User: The target is archaeal translation initiation factor 1A, and the binder is a nanobody.

Target sequence: MVKKPRVPQQTEFKVRLPNRNENEMFALAIQLMGATQIKAQCEDGKERMCRIKGTMKKKVWIRAGDVLIIRLWDWQKDRADIIWRYFGTQSEHLKRNGYLNNLPV

Starting nanobody: QVQLQESGGGLVMTGGSLRLSCAVSGRTSWVRSMAWFRQAPGKEREFVSGMRLSDGSTYSADSVKDRFTISRDKTKNTVYLQMNSLKPEDTAVYYCAADPIILEGFSRVPDDWRYWGQGTQVTVSS

Here is the predicted structure of the unmutated complex.
């Protein structure tokens, strides 16, 4: 059995991870596309137009280069909602621990 | 991941021309911007010319914009720097750089660029 990479203690880091059963994955914000949409490079290799959900802040909250969690639309898998944005320290933690190897980070 | 390979450097007389090439290999879809930088002996690496691949827009440093042209071959994953009317002060190692995001602003700062080639020497003699 292959063990997962070591993860820091939860008391020091809370790092939300994509729920694969809900069609969530990591993505990199490539370009802001108006007030409610962001073009993203997704970890499955596709580039998708992603919607900023109404519960998230406007584009000023998300910048090009941010690492995201996206959730694919059930009815249209070439589109997605952005459900999470990592802070810089969190994304560096993910990178160091091998979570972002399929993104250009 | 992404590999950049420069070619086309060499020795040229003042007033001459050279064309540099930068071939992109690996995950070429990750490359969304490209640029040329140069570094003369004893100096910091400086921006020369750049291109946003999505729309083909270009930007060049004022010192070279009338003489150097950045271009690309859309079919070959290759970007070029055409250098005309070369001067001794153009002598430098020329580097190709690439980046995976599309910035709202225009960056001439080397640290903002993710991928780098090894460099090719250009020497302009009197």
């Amino acid at each position: 059995m292959v063990k997962k990479p070591r993860v820091p203690q939860q008391t020091e880091f809370k790092v939300r991870l994509p729920n694969r059963n809900e069609n969530e994955m990591f993505a990199l914000a490539i370009q802001l596309m108006g007030a409610t949409q962001i073009k993203a490079q997704c970890e499955d290799g596709k580039e998708r137009m992603c919607r900023i959900k109404g519960t998230m802040k406007k584009k000023v909250w998300i910048r090009a280069g941010d690492v995201l969690i996206i959730r694919l639309w059930d009815w249209q898998k070439d589109r997605a909602d952005i459900i999470w944005r990592y802070f810089g320290t969190q994304s560096e933690h993910l990178k160091r621990n091998g979570y972002l190897n399929n993104l250009p980070v | 991941q992404v590999q950049l390979q420069e070619s086309g450097g060499g020795l040229v007389m003042t007033g001459g021309s050279l064309r540099l090439s930068c071939a992109v290999s690996g995950r070429t879809s990750w490359v969304r911007s490209m640029a040329w930088f140069r570094q003369a002996p004893g100096k910091e690496r400086e921006f020369v010319s750049g291109m946003r691949l999505s729309d083909g827009s270009t930007y060049s440093a004022d010192s070279v914009k009338d003489r150097f042209t950045i271009s690309r071959d859309k079919t070959k994953n290759t970007v070029y720097l055409q250098m005309n009317s070369l001067k001794p002060e153009d002598t430098a190692v020329y580097y190709c750089a690439a980046d995976p995001i599309i910035l709202e602003g225009f960056s001439r700062v080397p640290d903002d660029w993710r991928y780098w080639g090894q460099g090719t020497q250009v020497t302009v003699s009197s």

What does the site look like?

Reply: It spans target strand residues L28 to Q31, K39, Q41, E47 and G65, loop residues A64 and N102 to V105, and K95 in a helix. The nanobody faces it with CDR1 and CDR3. Numbering is sequential along each chain, with no antibody scheme. All structures and binding effects here are computed, not measured.

User: In which direction does the first trial, P100L/E104D/R114S in CDR3, push binding?

Reply: Downward, by prediction. Originally, binder P100 rests on target P104, while R114 touches target V105 and hydrogen-bonds to its backbone, despite the positive target K95 nearby. Binder E104 has no steady contact. The variant has no reliable pose, and no single change can be blamed.

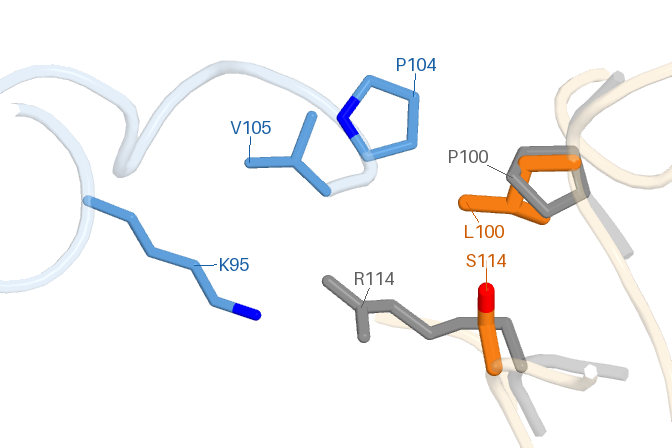
P100L and R114S near target K95, P104 and V105, with old side chains gray, new ones orange and target residues blue. Only one of the repeated predictions is pictured each time, with dashes for its possible hydrogen bonds; the discussion ignores those that don't recur across predictions.

User: Does Y115L in CDR3 reduce affinity?

Reply: Yes, predicted affinity decreases. Binder Y115 only grazes target P104, yet with leucine the pose becomes uncertain. An aromatic ring may matter here, perhaps by supporting the loop.

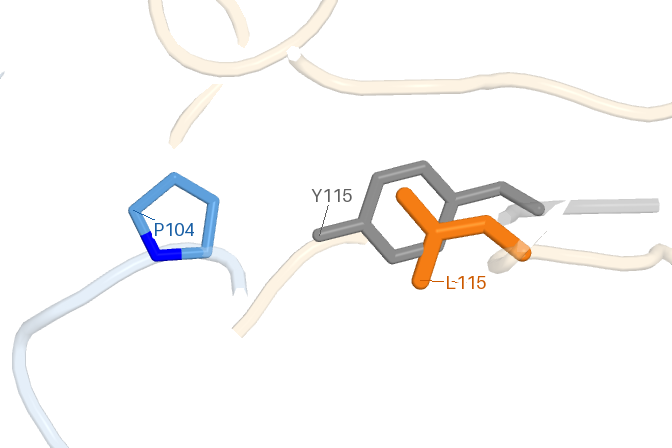
Y115L beside target P104.

User: Summarise the binding consequence of I101G in CDR3.

Reply: Reduced binding is predicted. Binder I101 lies against the nonpolar target I30 and A64. Glycine removes that side chain and adds flexibility, which may explain why no dependable pose emerges.

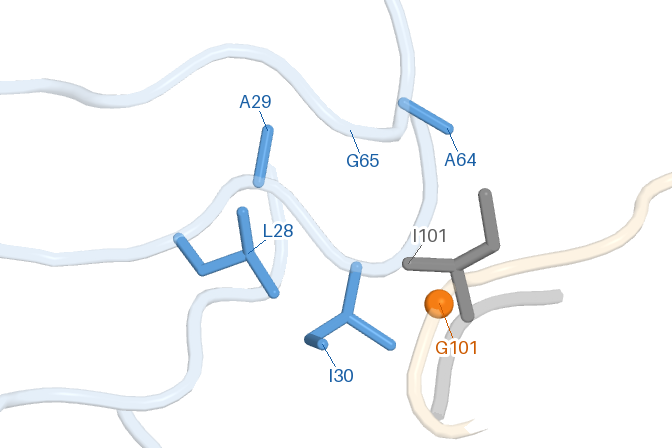
I101G laid onto the earlier pose, near target I30, A64 and G65.

User: Rank I101R/Y115H against the running best.

Reply: The running best, still the starting design, is predicted to bind more strongly. The variant cannot be placed with confidence. Arginine plausibly suits the nonpolar target I30 and A64 poorly, but the ring near target P104 changes too.

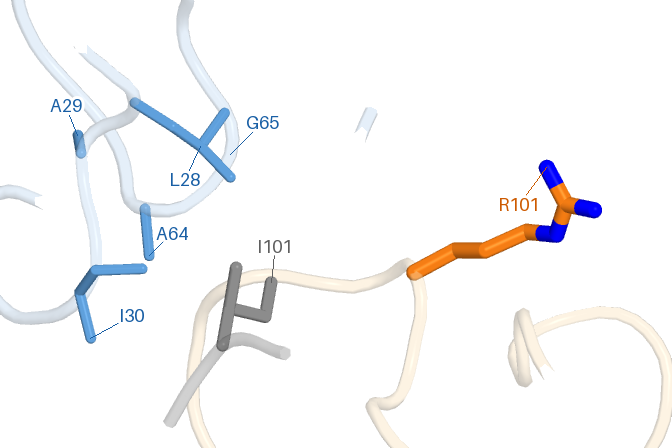
I101R laid onto the earlier pose, near target I30, A64 and G65.

User: Which way does D99S in CDR3 move binding?

Reply: Sharply upward in the predictions, so it becomes the running best. Neither residue touches the target steadily, and binder I102 even loses its packing on target I30, so contacts do not explain the gain. Removing the charge may help the loop settle.

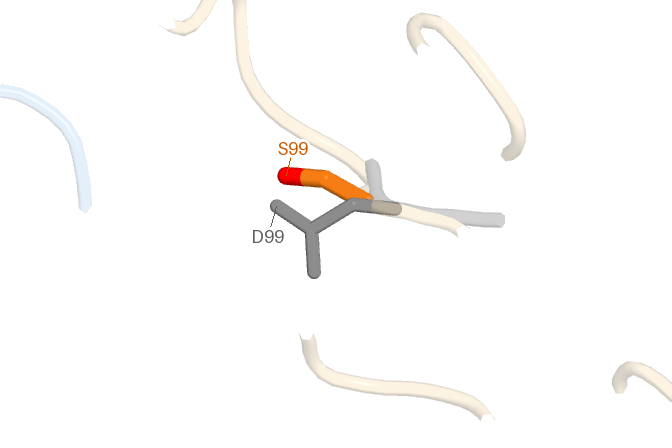
D99S, with no target residue close enough to draw.

User: Does I101S lower affinity?

Reply: Yes, predicted affinity falls steeply. In the running best, binder I101 covers target I30, A64 and G65, whereas serine leaves no trustworthy pose. As with glycine, the likely cause is lost hydrophobic bulk.

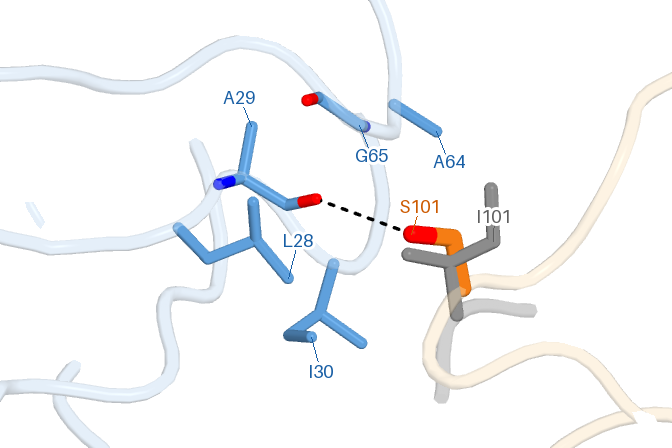
I101S near target I30, A64 and G65.

User: Sum up the effect of R32H/R114K.

Reply: Enhanced binding is predicted, and both changes carry forward. In CDR1, binder R32 has a salt bridge to target E47 and a hydrogen bond to Q41. Histidine trades these for a hydrogen bond to E47 and still leans on target I30. Binder K114 keeps arginine's contacts with target V105 and adds packing on P104, though it remains near the like-charged K95. Either change could account for the gain.

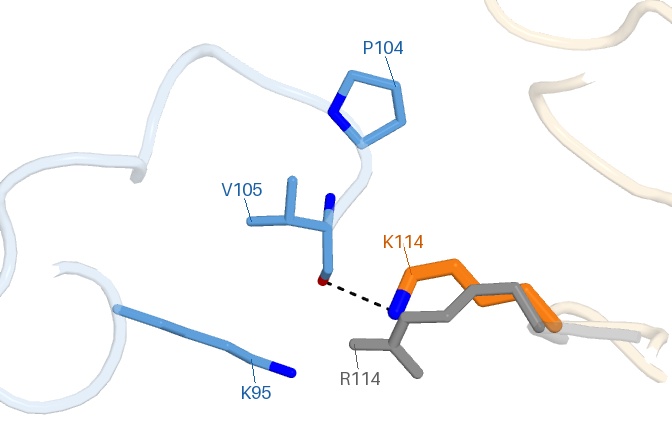
R114K beside target K95, P104 and V105.

User: Which binds more strongly, I102V/V109P/Y115W in CDR3 or the running best?

Reply: The variant is predicted to be stronger and becomes the running best. Binder W115 sits against target P104, which tyrosine only brushes, and broad aromatic rings generally pair well with proline. Like isoleucine, binder V102 touches target Q31 and forms a backbone-to-backbone hydrogen bond with target I30. Position 109 has no steady contact either way. Tryptophan offers the visible explanation, but it is not tested alone.

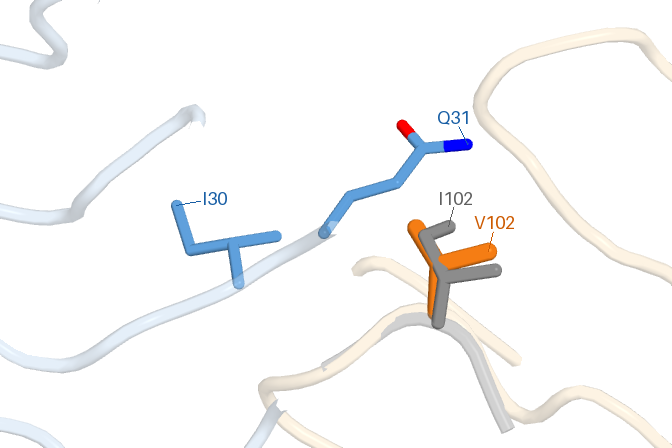
I102V beside target I30 and Q31.

User: In which direction does H32F/V102Y/K114F push binding?

Reply: Far downward, by prediction. The phenylalanines keep the packing, but binder F32 loses the hydrogen bond to target E47 and F114 the one to the target V105 backbone. Binder Y102 retains valine's contacts, while I101 comes off target I30. These losses seem to outweigh removing the like charge near target K95.

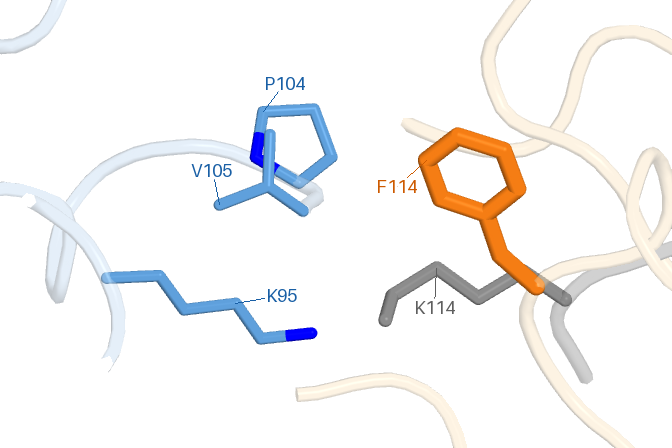
K114F beside target K95, P104 and V105.

User: Does R108T in CDR3 reduce affinity?

Reply: No, predicted affinity holds about steady. Neither residue makes lasting contact with the target, and the change is not kept.

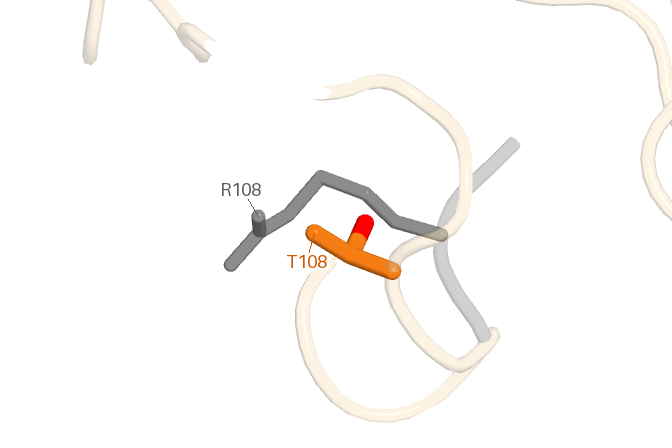
R108T, with no target residue close enough to draw.

User: Summarise what P100W/I101F/V102E does to binding.

Reply: Greatly reduced binding is predicted. Binder P100 touches target L28 and P104, and tryptophan spreads further, onto I30, A64 and G65. That is binder I101's patch, and F101 is left without steady contact. Binder E102 gains a salt bridge to target K39 but loses the backbone bond to I30, while binder R27 gains a hydrogen bond to target N102. The new contacts apparently cannot replace the original fit.

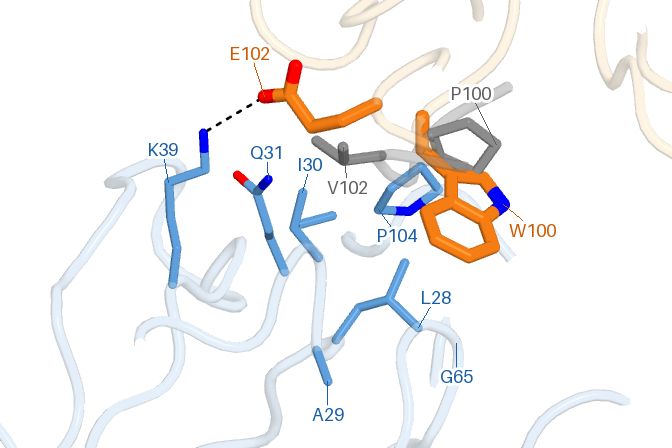
P100W and V102E near target L28, I30, Q31, K39, G65 and P104.

User: Rank G105R/R108T against the running best.

Reply: They look equivalent in the predictions, so the running best stays. Neither CDR3 position engages the target steadily, before or after.

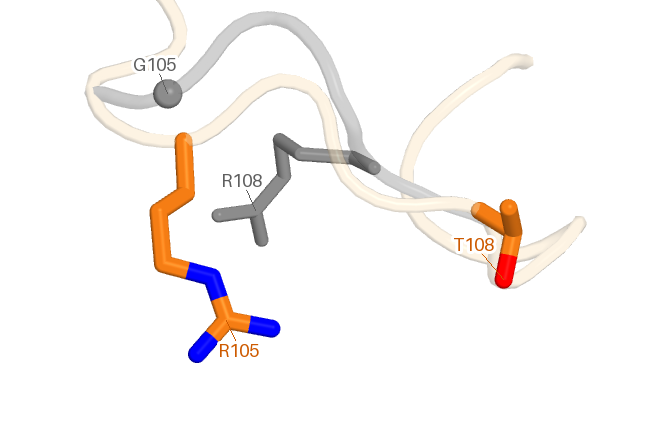
G105R and R108T, with no target residue close enough to draw.

User: Where does V102I/W115Y take binding?

Reply: Downward, by prediction. Binder I102 makes the same contacts as valine, but Y115 only skims target P104. This supports a role for tryptophan's larger ring, although the two reversions are not separated.

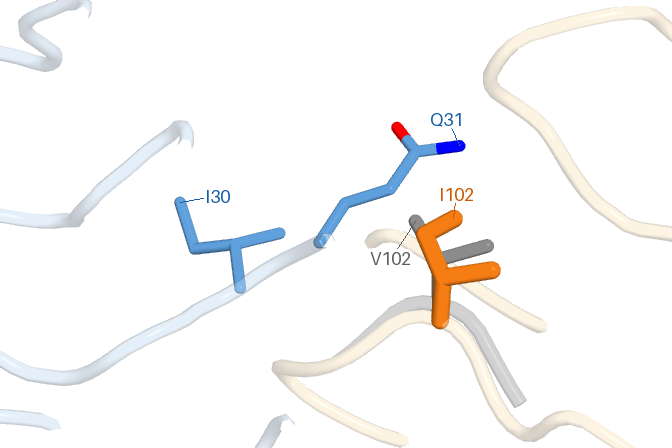
V102I beside target I30 and Q31.

User: Does G105R alone reduce affinity?

Reply: No, computed affinity is about the same, and the change is not kept. Even arginine's long side chain finds no steady partner on the target.

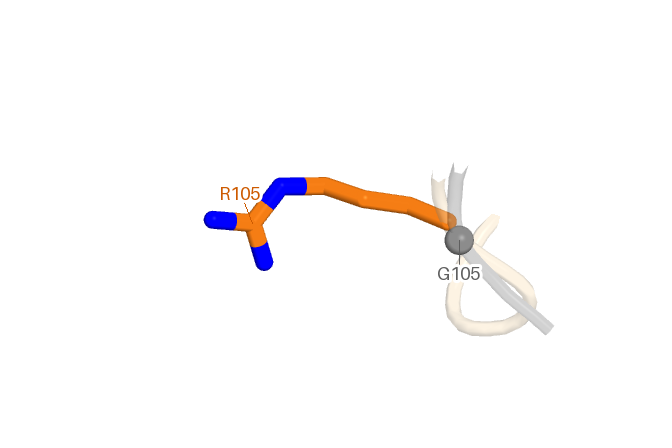
G105R, with no target residue close enough to draw.

User: Summarise the consequence of W113Y in CDR3.

Reply: Essentially unaltered binding is predicted, so tryptophan stays. Although next to binder K114, neither ring holds a contact with the target.

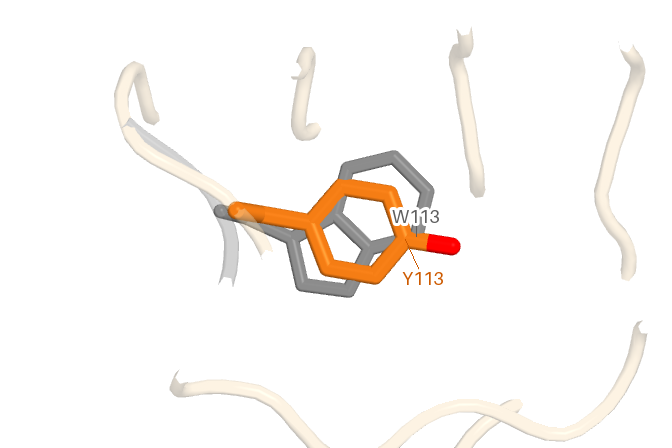
W113Y, with no target residue close enough to draw.

User: How does W30S/K114Y rank against the running best?

Reply: The running best is predicted to bind far more strongly. In CDR1, binder W30 spans target Q41, N102, L103 and P104, while serine reaches only P104. Binder Y114 still touches target V105 but loses its backbone hydrogen bond and the packing on P104. Binder Q1 and R27 pick up contacts with target N102 and L103 between them, apparently too little to compensate.

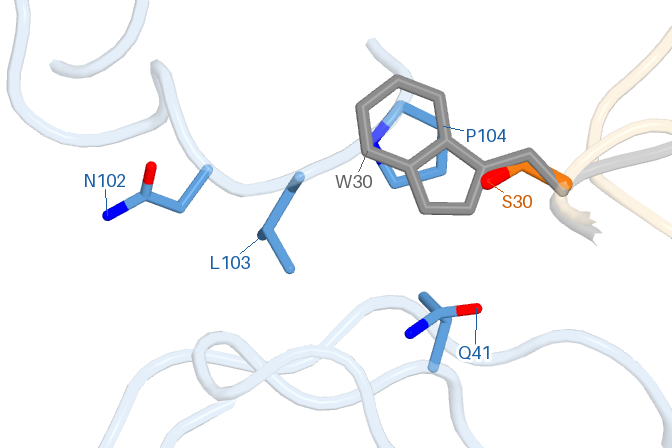
W30S near target Q41, N102, L103 and P104.

User: In which direction does S29D/W30L/P100A push binding?

Reply: Steeply downward, by prediction. Binder L30 keeps only target Q41, giving up N102 to P104. Binder A100 keeps target P104 but loses L28, which binder I101 now touches. In CDR1, S29 grazes target Q41 and E47, while D29 grazes only the like-charged E47. Lost packing is a plausible cause, though the changes are not isolated.

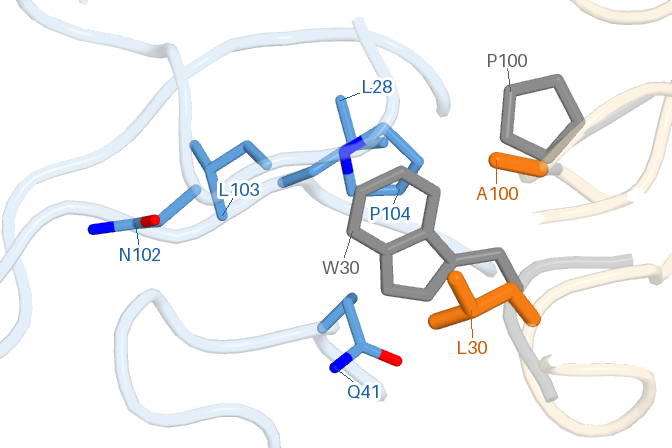
W30L and P100A near target L28, Q41, N102, L103 and P104.

User: Which design is best overall?

Reply: The one carrying R32H/D99S/I102V/V109P/Y115W/R114K. It is predicted to bind far better than the start, with a confidently modelled interface.

Its sequence: QVQLQESGGGLVMTGGSLRLSCAVSGRTSWVHSMAWFRQAPGKEREFVSGMRLSDGSTYSADSVKDRFTISRDKTKNTVYLQMNSLKPEDTAVYYCAASPIVLEGFSRPPDDWKWWGQGTQVTVSS

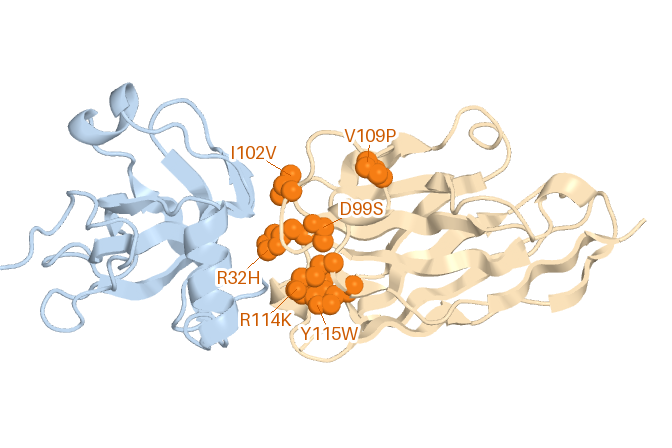
The whole final complex, with the target pale blue, the binder pale orange and side chains that differ from the start as orange spheres.

User: What does this target want from a binder?

Reply: The predictions favor covering two largely nonpolar patches. On target I30, A64 and G65, they favor isoleucine at binder 101, flanked by a compact P100 that reaches target L28 and P104, and by V102, whose backbone bonds to target I30. Around target P104, they favor tryptophans at binder 30 and 115.

Hydrogen-bonding side chains complete the site, with binder H32 facing target E47 and K114 reaching the target V105 backbone. Serine is strongly favored over aspartate at binder 99, without steady contact, while the changes tried at 105, 108 and 113 matter little.

The predictions argue against glycine or serine at binder 101 and leucine at 115. With less certainty, since those changes come in groups, they also disfavor shrinking W30, crowding 100 to 102 with large side chains, and replacing the hydrogen-bond donors at 32 and 114 with phenylalanine.